User: The target is hemoglobin from Cytophagales.

Target sequence: MTPDQIRIVKLSWSSYRNVDPALLGEVFYSKLFLEYPSMQSLFKAPIEQQYKKLVEMLNIMVARLDRQAEVLNLIEQLGTRHQQYGVKPEHYFAMGKVLLWTLKSGLGDRWTNEIEMAWMAVYELYATCMMLAK

Starting binder: NKKIKEYEEKLEELEEREKQAKKKLKELEEELAEAKDPEDKEKVKFRIKLVRIVITILRKRRKKAKKELKRAKRKSR

Every structure and binding outcome here is a prediction from modelling, not a measurement.

Should the binder mutation R61→K bind worse than the parent sequence?

Expert: Yes, it is predicted to bind far worse. Either side chain at this second-helix position rests on target L34. Binder R17 trades its bonds to target E48 and Y51 for one to S30, but the contacts do not clearly explain so large a drop.

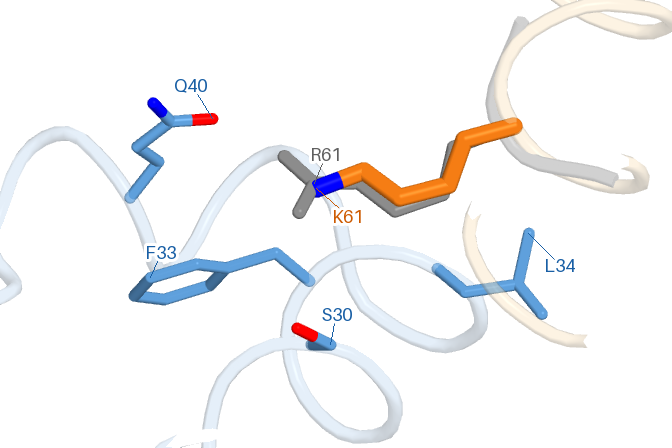
R61→K near target F33 and L34, with the old side chain gray, the new one orange and target residues blue. These views use one predicted model apiece and draw its polar contacts as dashes; the text goes by what most predictions agree on, which may be fewer bonds.

User: Does K64→M improve binding?

Expert: No, it is predicted to be roughly neutral. In the second helix, lysine grazes target L34 and P37, and methionine only L34. The extra hydrophobicity probably finds little to cover, and the parent sequence stays.

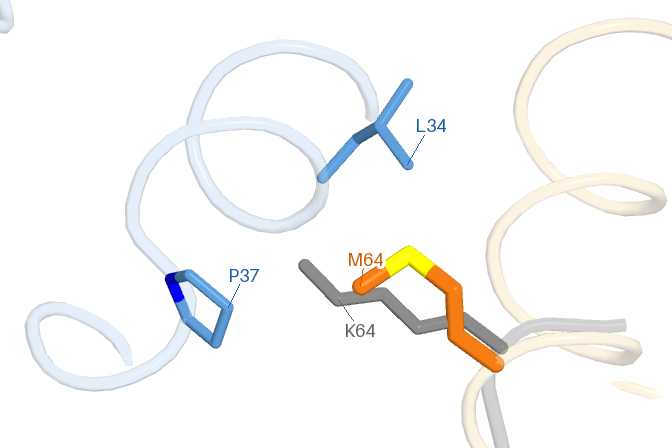
K64→M near target L34 and P37.

User: Is K10→E bad news for binding?

Expert: No, the prediction is neutral. Both first-helix side chains merely brush target Q40, so charge seems unimportant here. Binder R17 switches its salt bridge from target E48 to E26.

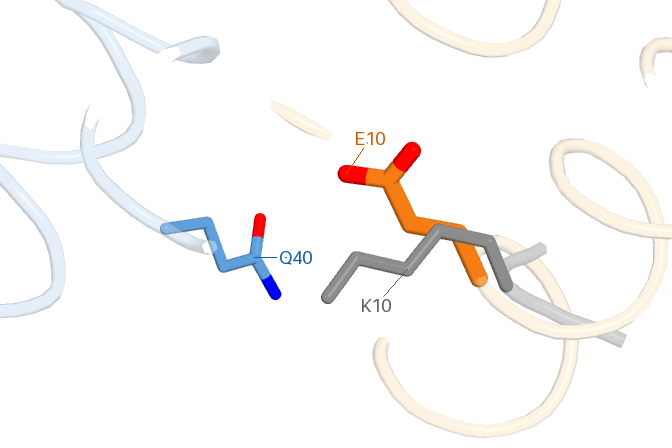
K10→E near target Q40.

User: Would R17→E with L50→Y compromise the binder's hold?

Expert: Yes, the predicted hold is far weaker, with no reliable bound arrangement. Binder R17, in the first helix, pairs with target E48, which glutamate could repel. Binder L50, in the second, sits against target L23, where tyrosine may be too bulky. Either could be responsible.

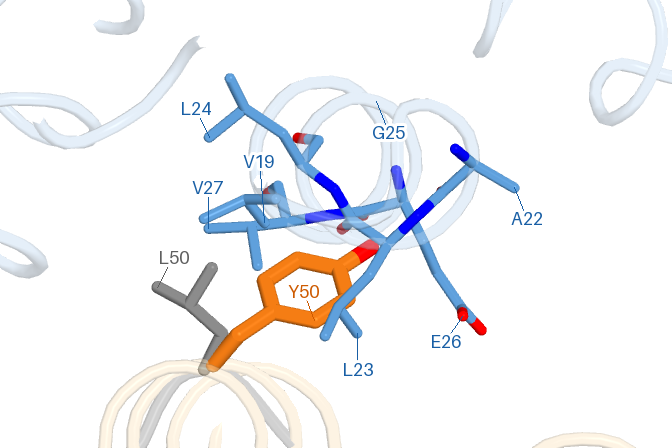
L50→Y near target V19, L23 and V27, with the variant overlaid on the parent's pose.

User: Is I57→L with R61→Q likely to gain or lose affinity?

Expert: Likely neither; predicted affinity holds. In the second helix, leucine keeps isoleucine's contacts with target S30, K31 and W101 but loses L34. Glutamine still covers target L34 and hydrogen-bonds to the S30 backbone, so arginine is not essential in this combination.

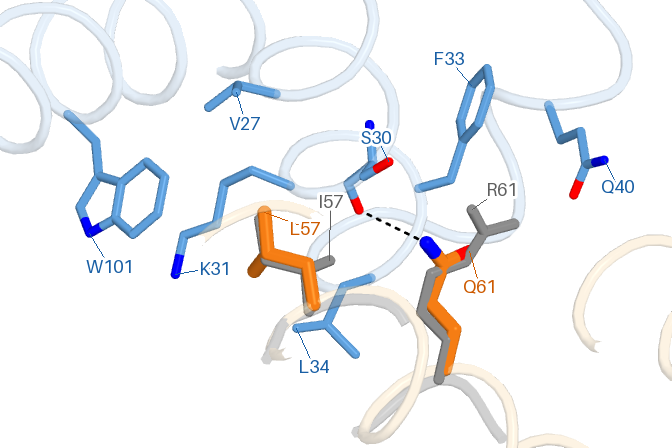
I57→L and R61→Q near target S30, K31, L34 and W101.

User: Should I57→N bind worse than the parent sequence?

Expert: No, it is predicted to bind better, and becomes the parent sequence. Asparagine gives up packing on target K31, L34 and W101 but hydrogen-bonds to S30, suggesting that a small polar group suits this serine. Binder L50 also reaches target V19 and V27, while binder K24 loses its salt bridge to target D20.

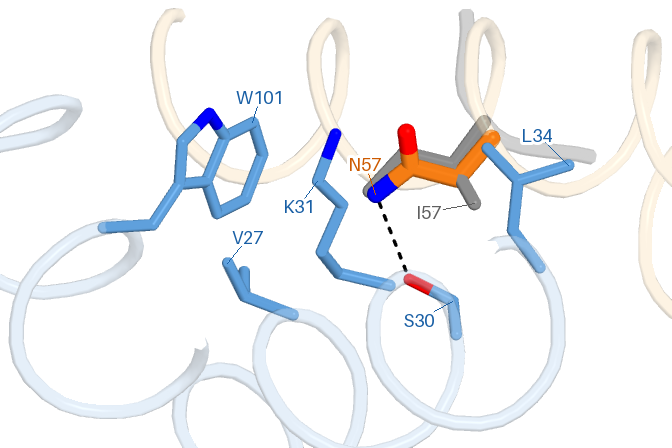
I57→N near target S30, K31, L34 and W101.

User: Does E18→K with K67→R improve binding?

Expert: No, the prediction is about unchanged. Neither position, one in each helix, makes lasting contact with the target before or after, which probably explains it.

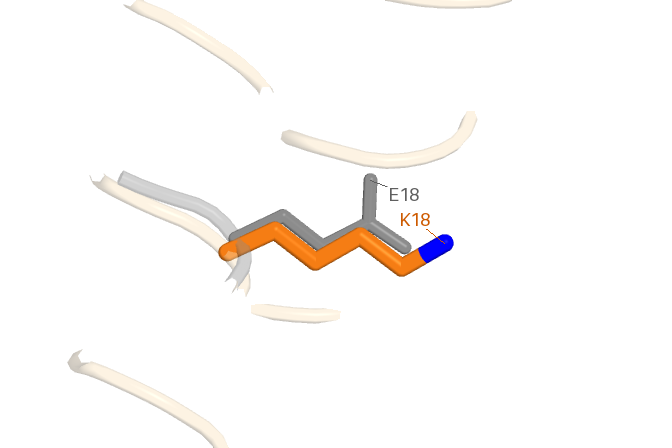
E18→K, with no target residue close enough to draw.

User: Is K10→H with I53→V bad news?

Expert: No, it is predicted to be neutral. Histidine, like lysine, only skims target Q40. In the second helix, the shorter valine keeps target W101 but loses S105, apparently at little cost.

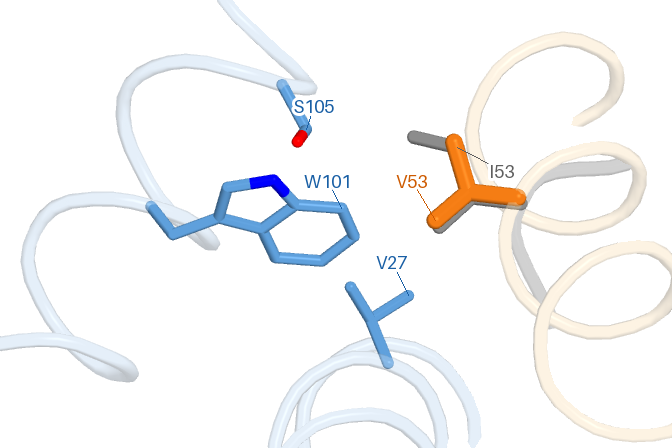
I53→V near target W101 and S105.

User: Would K24→R with I53→M compromise the hold?

Expert: Unlikely; the predicted hold tightens, and both enter the parent sequence. In the first helix, arginine forms a salt bridge with target E26 where lysine has no lasting partner. Flexible methionine keeps isoleucine's packing on target W101 and S105. Binder K49 also gains a hydrogen bond to the target's S105 backbone, and binder N57 reaches target K31. Neither mutation can be credited alone.

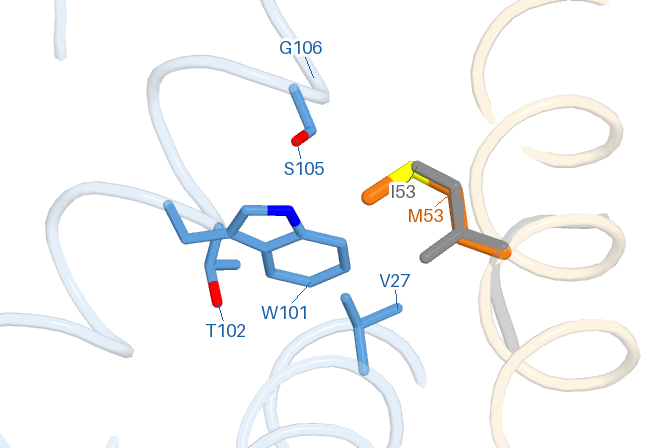
I53→M near target W101 and S105.

User: Is L50→E likely to gain or lose affinity?

Expert: It is predicted to lose a great deal, and the model finds no convincing pose. Leucine nestles against target V19, L23 and V27. Putting a charge in that hydrophobic patch probably costs hydration with no partner to compensate.

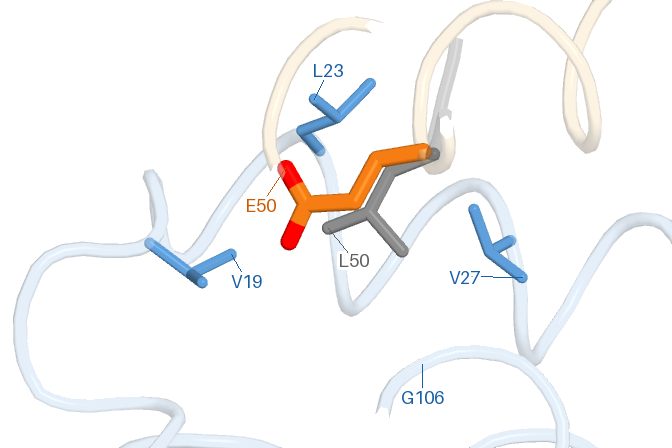
L50→E near target V19, L23 and V27.

User: Should M53→R with V54→R bind worse than the parent sequence?

Expert: Yes, far worse in the prediction, with no dependable pose. Binder M53 lies against target W101 and S105, and its neighbor V54 against target E26 and V27. Long, charged side chains may not fit this close-packed stretch, even with target E26 nearby, though their separate effects are unknown.

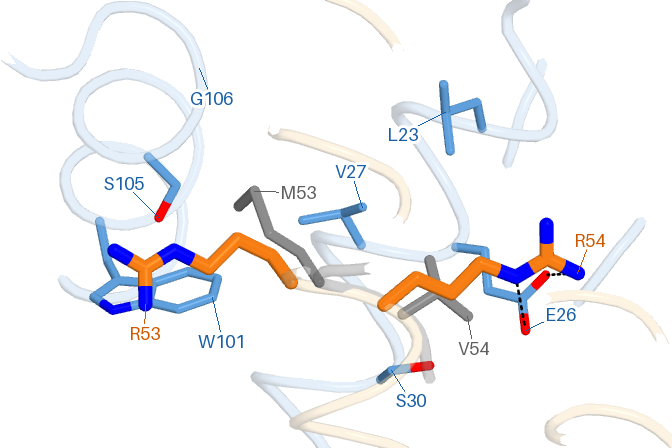
M53→R and V54→R near target E26, V27, W101 and S105.

User: Does E13→Y improve binding?

Expert: No, it is predicted to be roughly neutral and is not kept. Glutamate at this first-helix position has no regular partner, whereas tyrosine leans on target E48 and hydrogen-bonds to it. Binder R17 also pairs with target E26. New contacts need not bring a net gain.

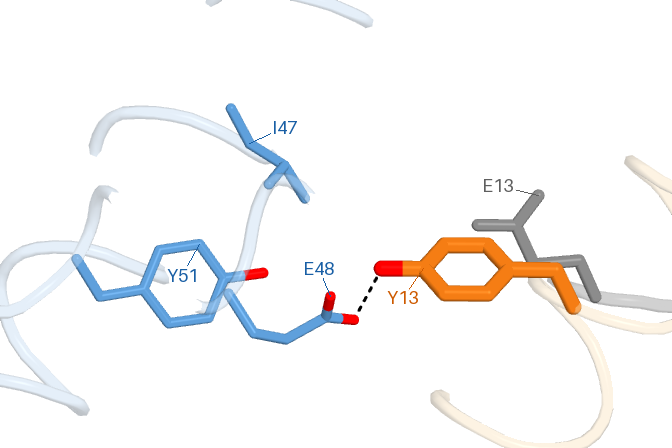
E13→Y near target E48 and Y51.

User: Is combining E13→Y, R47→S and L58→Y bad news?

Expert: No, predicted binding rises, and all three join the parent sequence. Binder Y13 again hydrogen-bonds to target E48, and binder R17 pairs with target E26. In the second helix, serine gives up most of arginine's contact with target L23. Where L58 has no steady contact, tyrosine rests on target E26 and S30 and hydrogen-bonds to E26 and Y51. Its reach and hydroxyl offer a plausible explanation, since E13→Y alone is neutral, but its effect is not separated from the others.

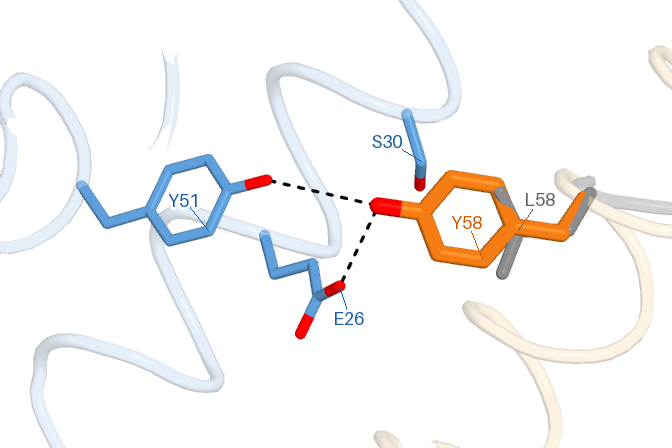
L58→Y near target E26, S30 and Y51.

User: Would R24→S with K60→L compromise the hold?

Expert: Unlikely; the predicted hold stays about the same. Binder R24 now rests on target L23, and serine loses that contact. In the second helix, leucine covers target L34 as lysine does. Neither positive charge appears essential, and the parent sequence stays.

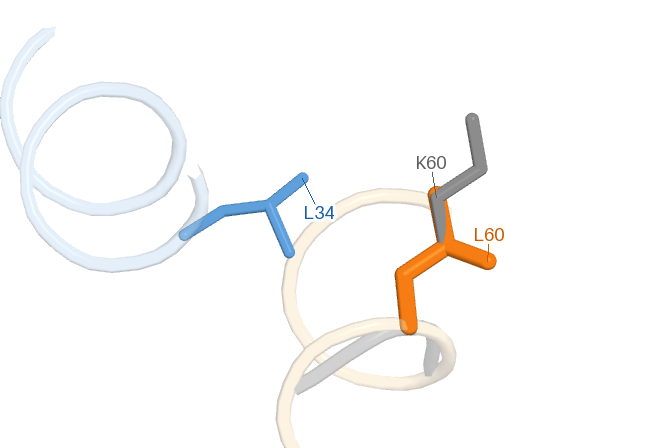
K60→L near target L34.

User: Is R17→K with E42→D and K64→Q likely to gain or lose affinity?

Expert: Likely neither; predicted affinity holds. Lysine preserves arginine's salt bridges to target E26 and E48, suggesting that either positive side chain serves. Binder position 42 stays out of contact. Glutamine loses K64's backbone hydrogen bond to target L34 and only grazes that residue, with little apparent penalty.

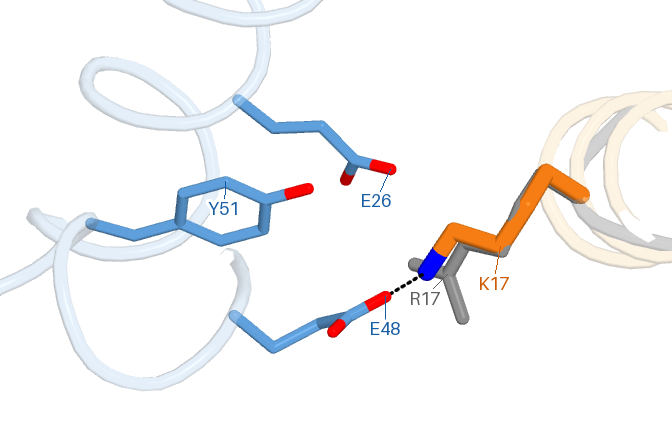
R17→K near target E26, E48 and Y51.

User: Should R17→Y with M53→Y and Y58→F bind worse than the parent sequence?

Expert: Yes, it is predicted to bind worse. Binder Y17 packs on and hydrogen-bonds to target E48 but cannot form salt bridges, and binder Y13 loses its bond there. Binder Y53 still covers target W101 and S105. Lacking a hydroxyl, binder F58 loses the bonds to target E26 and Y51 and touches only S30. The lost polar contacts may explain the drop, but no single mutation can be blamed.

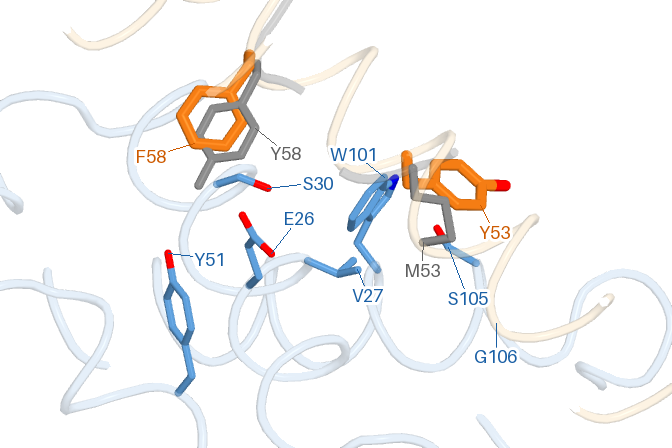
M53→Y and Y58→F near target E26, Y51, W101 and S105.

User: Which design is best overall, and what does this target want?

Expert: The best carries E13→Y, K24→R, R47→S, I53→M, I57→N and L58→Y. It is predicted to bind far better than the start, with a confidently modelled interface.

Final binder: NKKIKEYEEKLEYLEEREKQAKKRLKELEEELAEAKDPEDKEKVKFSIKLVRMVITNYRKRRKKAKKELKRAKRKSR

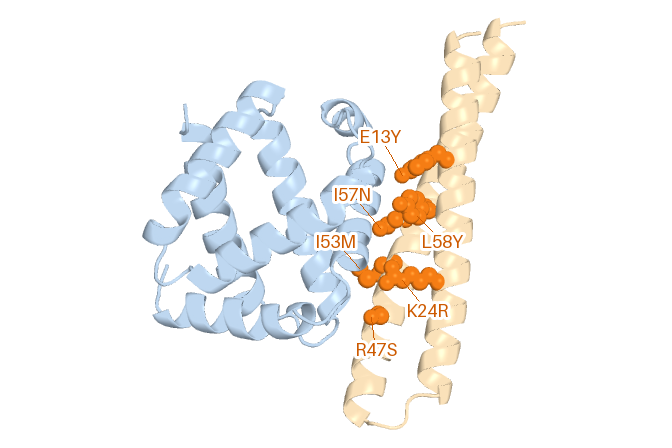
The final complex, with the target pale blue, the binder pale orange and mutated side chains as orange spheres.

The predictions favor a hydrophobic face on the binder's second helix: L50 against target V19, L23 and V27, M53 against target W101 and S105, and V54 against target E26 and V27. Binder F46 and V51 extend this face and K49 bonds to the target backbone, though none of these is varied.

Beside that face, they favor matched polar groups: asparagine at binder 57 for target S30, probably tyrosine at 58 for target E26 and Y51, and arginine or lysine at 17 for target E26 and E48. Binder positions 10, 18, 24, 42, 60, 64 and 67 appear tolerant. The predictions argue against glutamate at 50, arginines together at 53 and 54, and lysine at 61, and, less certainly, against tyrosine at 50 or losing the positive charge at 17.